# How an antibody Fv meets EIF1AD: a walk across the interface

Our target was the probable RNA-binding protein EIF1AD from the whitefly Bemisia tabaci; the chain we used may be one domain of it.

Target sequence: MTEPTAEQKIVKILSGKGNYLHEAELPDKTKFLISMPSKFRRNVWIKNGDFVIVDPIKEGNKVKGEISKVLTKDYIKYLRTANCWPEEFDEVKNEVSNRPPIEDSYSSSSSSDSE

The binder was an antibody Fv, with a heavy chain (HC) and a light chain (LC), each numbered sequentially from its first residue.

Starting binder: VH: EVQLVESGGGLVQPGGSLRLSCAASGFTISDFSMHWVRQAPGKGLEWVASINPLFDILSYADSVKGRFTISADTSKNTAYLQMNSLRAEDTAVYYCARNLNTPFAYWGQGTLVTVSS VL: DIQMTQSPSSLSASVGDRVTITCRASQSIDIYLAWYQQKPGKAPKLLIYSSRRLRSGVPSRFSGSRSGTDFTLTISSLQPEDFATYYCQQYDYSPTTFGQGTKVEIK

Folding the sequences together gives this model.
Amino acid sequence: MTEPTAEQKIVKILSGKGNYLHEAELPDKTKFLISMPSKFRRNVWIKNGDFVIVDPIKEGNKVKGEISKVLTKDYIKYLRTANCWPEEFDEVKNEVSNRPPIEDSYSSSSSSDSE
Amino acid sequence: EVQLVESGGGLVQPGGSLRLSCAASGFTISDFSMHWVRQAPGKGLEWVASINPLFDILSYADSVKGRFTISADTSKNTAYLQMNSLRAEDTAVYYCARNLNTPFAYWGQGTLVTVSS
Amino acid sequence: DIQMTQSPSSLSASVGDRVTITCRASQSIDIYLAWYQQKPGKAPKLLIYSSRRLRSGVPSRFSGSRSGTDFTLTISSLQPEDFATYYCQQYDYSPTTFGQGTKVEIK
């Protein structure tokens, strides 16, 4: 497990777009399209809400980043310990609401992570 | 300490051009998104443009698309707003802003742009 | 674009009053709402982000809350330095948009 370089950023996966493309979000809510390199395709599963490390693609028109690493829960714990985790993605206890909880909410996360 | 200093405002005729600068200190602008927000006299706040210099992600308000260009020079730690085809409704104080881990945590003091014959 | 409707547009209050300002989003923005204070001739100052989190250094008399798409800024006991204009901002969707502002004036 390695820390992001100065030119790499951690982003959150919002949705798949087919053909190994994903919409992703920077900590400041900036959204952009990223690609998954072929070396990850058969070995890595990505779902909405997962986190990845990306490299910029400055010459790209539509696709602005490329996935360098897919972050498992253990990798995220490592990054928190290394003080490399963006606080913006730490949403625990961000919300106290006096409206009723959404009763039909279900966790869609399968806990199967690759390393 | 984080500081943002805008410059380049002034009086310009309709159809004219003006370039605003936002000199940043206390941080490296390639690490953050930089933003321009304007406020017409006696009016509210309106977002104008944003740049993420690392990923080269640019965005613009519909009211300025095709007329304004945001850019950054990381060697000078400075963001720019090139304003072309200026209109009277572009008259405003223009603020430069940077996010922290949230929206616009740091602001400059603003620079006034007046578009008038 | 997401419209942010602030109310009231202005209010008059005395020192010590409890003041409540409301901001309504035209669609869901989750928790991603900020509140700013602006005094004449000055840049806006971030008070609250993520609907209810106080920025470091902001007095605890300021608080934020959320109910669906309705967001509230409360000043529990108004101080003389709190007379200003307040803006909400959604930052969930591009373009980021601001409310029209609420001017808090001395009675």

The site combined a strand surface, with greasy residues such as F32 and V54 among lysines, and an acidic stretch around E87, E88 and E91. At the start, HC L54 and F55 covered the strands, HC N101 reached target E87, and LC D92 paired with target K29.

Everything here, structures and binding outcomes alike, was computed from models of the complex, not measured. In each round, the substitution was compared with the incumbent, the best design so far.

## HC CDR-H2 and CDR-H1, over the strands

We began in CDR-H2 with HC D56->N. Predicted binding was stronger, and asparagine was carried forward. The residue's backbone hydrogen bond to target K64 was there before and after, so the local contacts didn't explain the gain. Elsewhere, as the modelled pose moved, LC R53 formed a salt bridge with target E91, but nothing tied the gain to it.

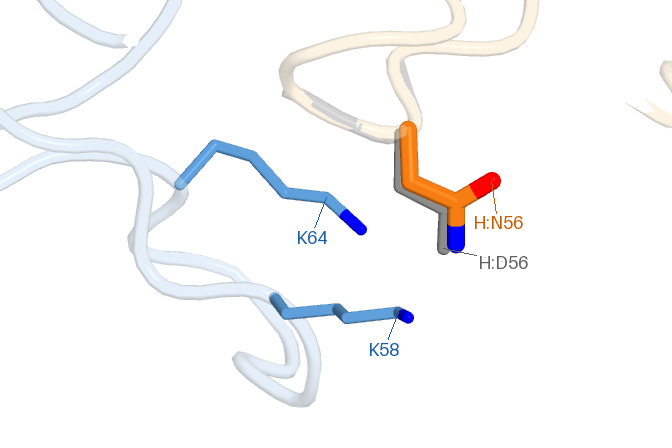
HC D56->N near target K58 and K64, with the old side chain gray, the new one orange, the target's residues blue, and the old binder laid onto the new pose. These views use one predicted model apiece and draw its polar contacts as dashes; only those that persist from model to model count as bonds in the text.

Next came CDR-H1, with HC S33->T. This too gave stronger predicted binding, and threonine joined the incumbent. Serine had hydrogen-bonded to target D28; threonine kept that bond and added one to target T30. Both side chains carry a hydroxyl, so the extra partner may have helped.

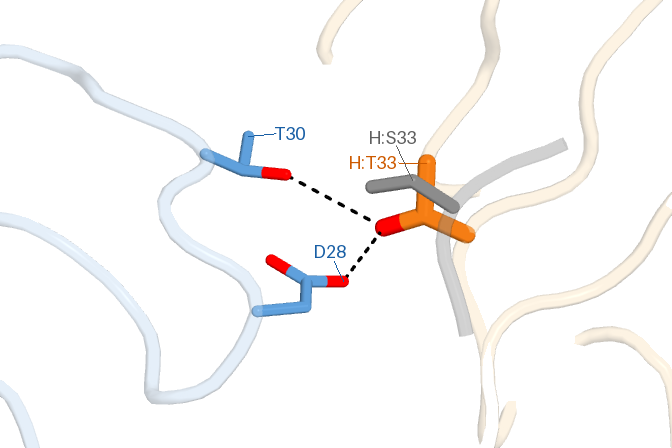
HC S33->T, with target D28 and T30.

Back in CDR-H2, the substitution was HC F55->L. Predicted binding was far weaker, and phenylalanine stayed. It had lain against target K9, F32, V54 and P56. The leucine version gave no reliable model of the interface, so there were no new contacts to compare. One inference is that leucine, smaller and not aromatic, couldn't cover the same surface.

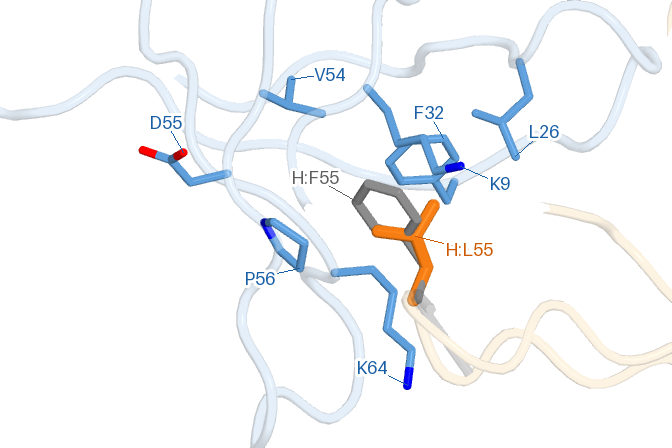
HC F55->L, with target K9, L26, F32, V54, D55, P56 and K64.

Its neighbor was next: HC L54->V. Predicted binding was again far weaker, and the incumbent kept leucine. L54 had touched target E7, K9 and P56; the shorter valine still met K9 and P56 but lost E7. HC F55 gained target L26, while LC I31 lost target E91. The lost reach probably mattered, though the whole pose had moved as well.

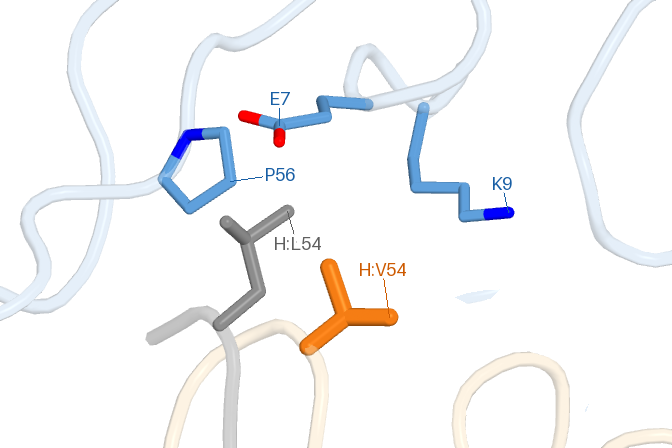
HC L54->V, with target E7, K9 and P56.

## HC CDR-H3, beside the acidic helix

In CDR-H3 we tried HC N101->K. Predicted binding was stronger, and lysine was carried forward. In the incumbent, N101 had rested against target E88 and S112. The lysine lay along target E87 and E88 and formed a salt bridge with E87. A positive side chain beside two glutamates is a plausible reason for the gain.

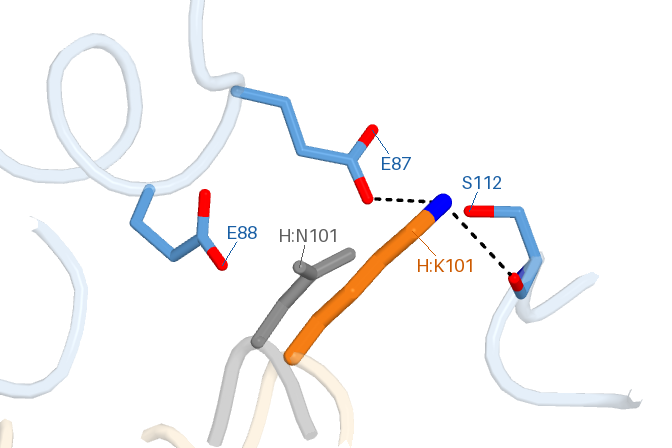
HC N101->K, with target E87, E88 and S112.

Further along the same loop sat HC F104->L. Predicted binding was about the same, so the incumbent stood. Neither side chain had a lasting contact with the target, which fits the small effect of swapping one greasy residue for another.

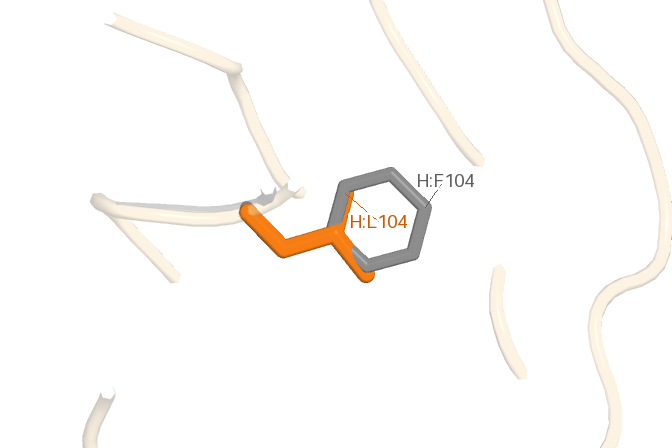
HC F104->L, with the old binder laid onto the new pose and no target residue close enough to be drawn.

## LC CDR-L2 and CDR-L3, then HC F55 again

Now two light-chain substitutions went in together: R53->M in CDR-L2 and Y93->H in CDR-L3. Predicted binding barely differed, and neither was kept. Methionine gave up arginine's salt bridge with target E91 and found no replacement. Position 93 had no lasting target contact in either form. Elsewhere, LC Y91 settled on target K29, while HC K101 lost its packing against target E87. The salt bridge may have been worth little, but a paired test can't prove it.

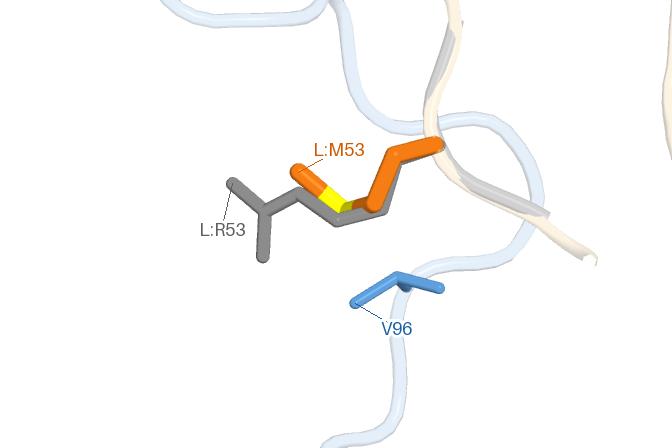
LC R53->M near target V96, with the old binder laid onto the new pose.

Back on the heavy chain, the substitution was HC F55->W. Predicted binding was far weaker, and phenylalanine stayed. Tryptophan kept all four of phenylalanine's target neighbors, K9, F32, V54 and P56, and added D55 and K64. Yet HC L54 lost E7, K9 and P56. The bulkier ring may have displaced its neighbor: more contact at one position didn't mean a better interface.

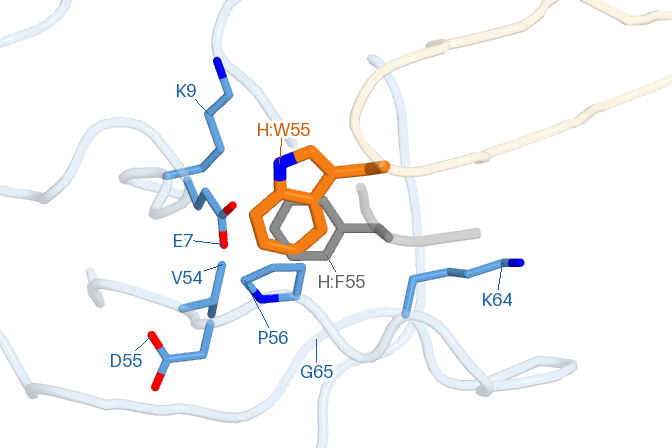
HC F55->W, with target E7, K9, V54, D55, P56, K64 and G65.

## The light-chain surface

In CDR-L3 we tried LC Y91->F. Predicted binding was essentially unchanged, and tyrosine remained. It had only grazed target K29; phenylalanine rested on that lysine more fully, while LC D92 lost its packing there. The two rings differ by one hydroxyl, which seemingly contributed little.

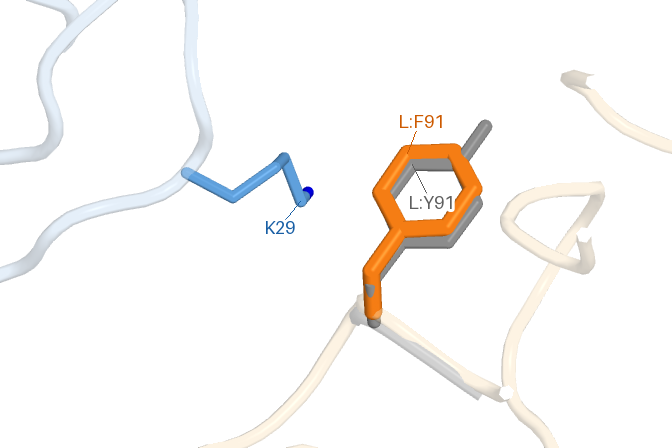
LC Y91->F, with target K29.

The same kind of exchange followed in the light-chain framework: LC Y49->F. Predicted binding held level, and the incumbent didn't change. Tyrosine had no lasting target contact, and phenylalanine only brushed E91. LC I31 gained target K93 and LC Y91 gained K29, without a visible benefit.

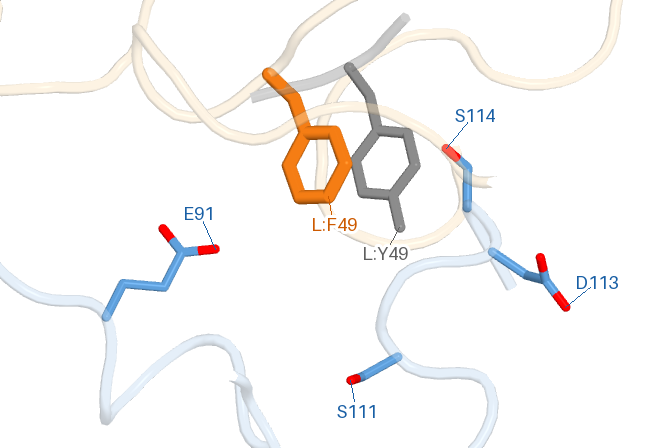
LC Y49->F, with target E91, S111, D113 and S114.

In CDR-L1, the substitution was LC I31->V. Predicted binding was about equal, so isoleucine stayed. It had leaned on target E91; valine, slightly smaller but just as greasy, leaned on E95 instead. HC N99 also picked up target D28. This edge seemed to tolerate a change of partner.

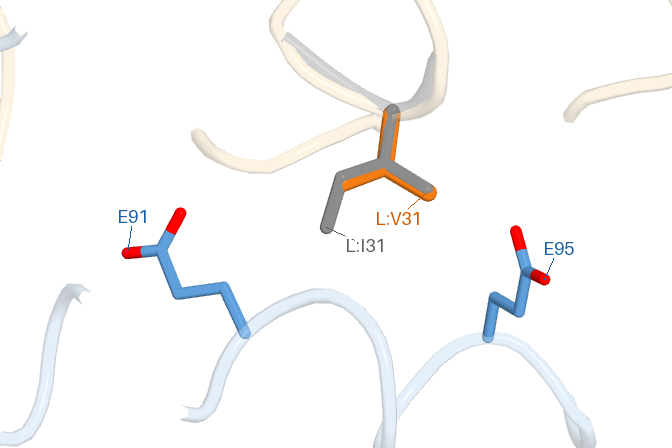
LC I31->V, with target E91 and E95 and the old binder laid onto the new pose.

CDR-L2 came next, with LC R52->K. There was no clear change in predicted binding, and arginine was retained. It had made only slight contact with target E95, and lysine made none that lasted. Both are positively charged, and so little contact was lost that a small effect is unsurprising.

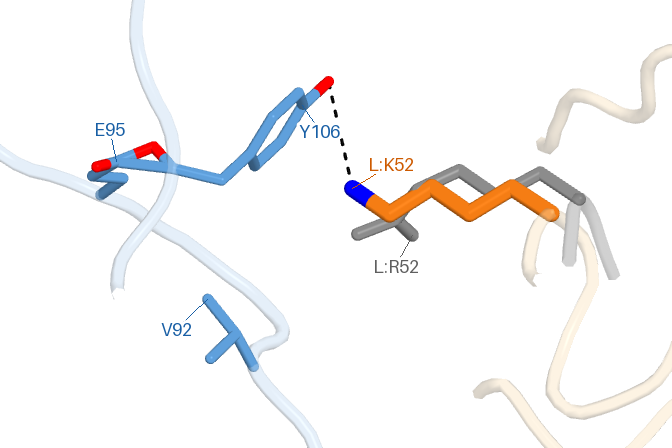
LC R52->K, with target V92, E95 and Y106.

## HC CDR-H1 and CDR-H3 in combination

This round joined two heavy-chain substitutions, T33->K and K101->T. Predicted binding was far weaker, and neither was adopted. Lysine at 33 packed against target D28 and hydrogen-bonded to T30, but the threonine's bond to D28 was gone. Threonine at 101 kept contact with target E88 and lost both contact and salt bridge with E87. Losing that charge pair probably hurt, but the two effects couldn't be separated.

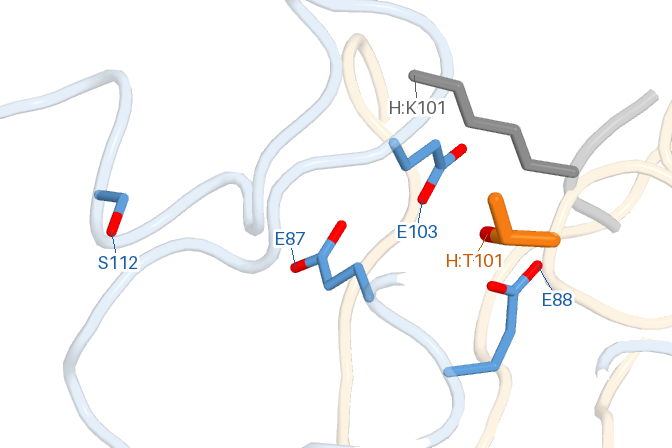
HC K101->T, with target E87, E88, E103 and S112.

Another pair crossed the chains: HC K101->G with LC Y91->D. Predicted binding was weaker, and both were dropped. Glycine has no side chain to offer; its backbone hydrogen-bonded to target E88, but the salt bridge with E87 was lost. At LC 91, aspartate only grazed target K29, as tyrosine had. The missing lysine is a likely contributor, though the pair leaves the share of each open.

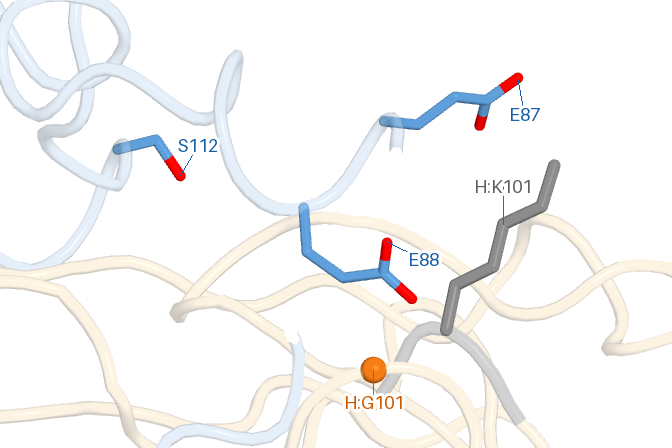
HC K101->G, with target E87, E88 and S112.

Then HC T33->K returned, now with HC K101->N. Predicted binding was far weaker, and the incumbent stood. The model gave no trustworthy interface, so contacts couldn't explain the fall. Asparagine at 101 had already been predicted weaker than lysine, so that half may well have contributed. Lysine at 33 was never tested alone.

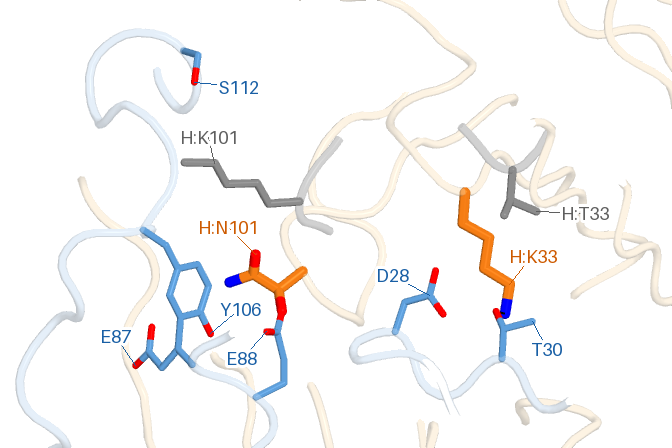
HC K101->N and HC T33->K, with target D28, T30, E87, E88, Y106 and S112.

## HC CDR-H2 and the light chain together

The next pair was HC N52->T in CDR-H2 and LC S94->T in CDR-L3. Predicted binding was stronger, and both were carried forward. HC N52 had brushed target L26; threonine brushed L26 and T30. LC 94 had no lasting contact either way. LC I31 gained target K93, while HC T33 lost its bond to T30 and LC D92 its packing on K29. These mixed changes didn't clearly explain the gain, and neither substitution can claim it.

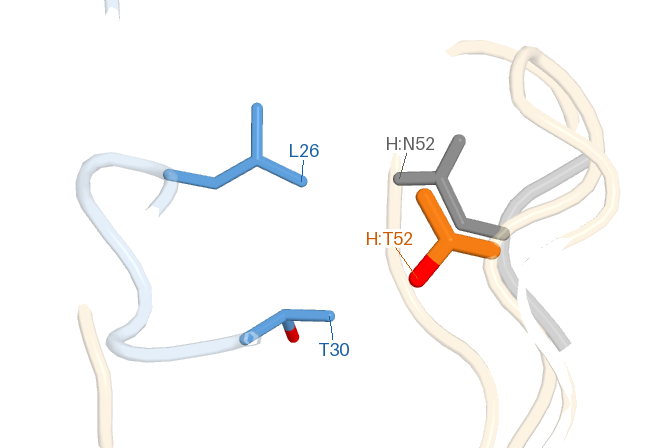
HC N52->T, with target L26 and T30.

CDR-L2 was revisited with LC R52->S. Predicted binding stayed about the same, and arginine was kept. In this incumbent it lay against target E103; the small, uncharged serine touched nothing lastingly. That contact apparently counted for little.

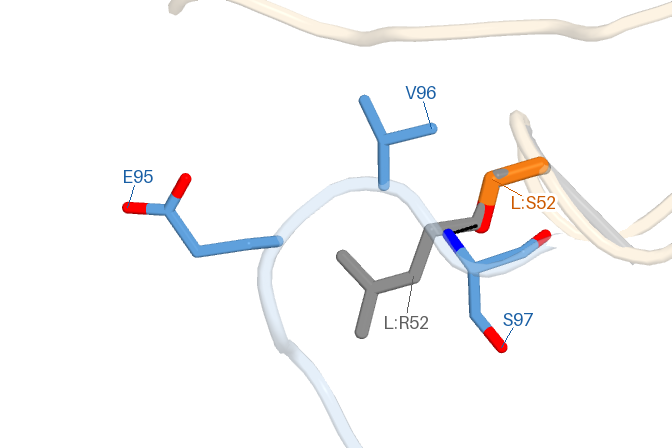
LC R52->S near target E95, V96 and S97, with the old binder laid onto the new pose.

HC F55->L was then repeated in the updated incumbent. Predicted binding was far weaker once more, and phenylalanine stayed. This time the contacts could be read: phenylalanine had covered target K9, F32, V54, P56 and K64, whereas leucine met only L26, F32 and P56. HC L54 also lost P56. HC T33 regained its bond to T30, but that didn't rescue the design. The smaller side chain probably left too much of the surface uncovered.

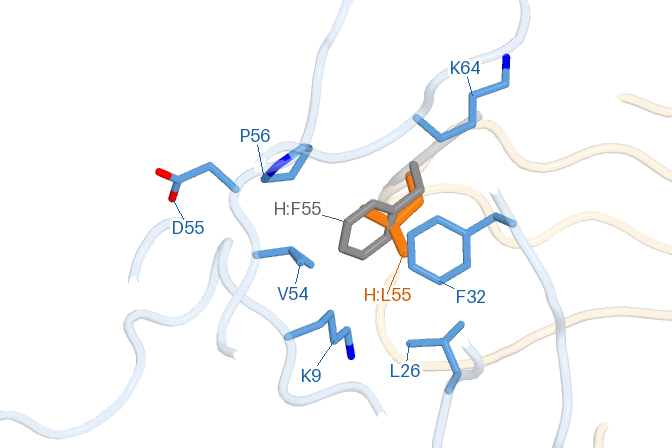
HC F55->L in the updated incumbent, with target K9, L26, F32, V54, D55, P56 and K64.

## The design that came through

The overall best was the incumbent carrying HC S33->T, N52->T, D56->N and N101->K, plus LC S94->T. Its predicted binding was far stronger than the starting design's.

Final binder: VH: EVQLVESGGGLVQPGGSLRLSCAASGFTISDFTMHWVRQAPGKGLEWVASITPLFNILSYADSVKGRFTISADTSKNTAYLQMNSLRAEDTAVYYCARNLKTPFAYWGQGTLVTVSS VL: DIQMTQSPSSLSASVGDRVTITCRASQSIDIYLAWYQQKPGKAPKLLIYSSRRLRSGVPSRFSGSRSGTDFTLTISSLQPEDFATYYCQQYDYTPTTFGQGTKVEIK

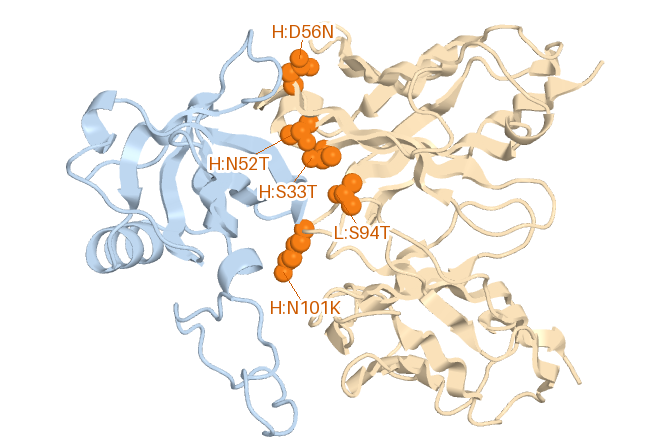
The whole final complex, with the target pale blue, the binder pale orange, and the side chains that differ from the start as orange spheres.

## What this target wants from a binder

The predictions favored a snug greasy contact on the strands. HC 55 called for phenylalanine: leucine was far weaker twice, and tryptophan failed despite touching more. HC 54 called for leucine, with valine far weaker.

Beside target E87 and E88, they favored a positive side chain at HC 101. Lysine beat asparagine directly; threonine, glycine and asparagine also fared worse later, though always with a second change. At HC 33, threonine was preferred to serine, with its hydrogen bond to target D28 kept in the final model. Lysine there is best avoided for now, a cautious reading because it was only tried in pairs. Asparagine was favored over aspartate at HC 56, for reasons the contacts left unclear.

The light chain was more forgiving. Conservative changes at LC 31, 49 and 91 made little difference, and LC 52 accepted lysine or serine. LC D92 kept its salt bridge with target K29 in the final model, but was never varied, so its importance remained untested.

The broader lesson was to protect the HC 54 and 55 pair, match charge at HC 101, and not judge a substitution by its number of contacts alone.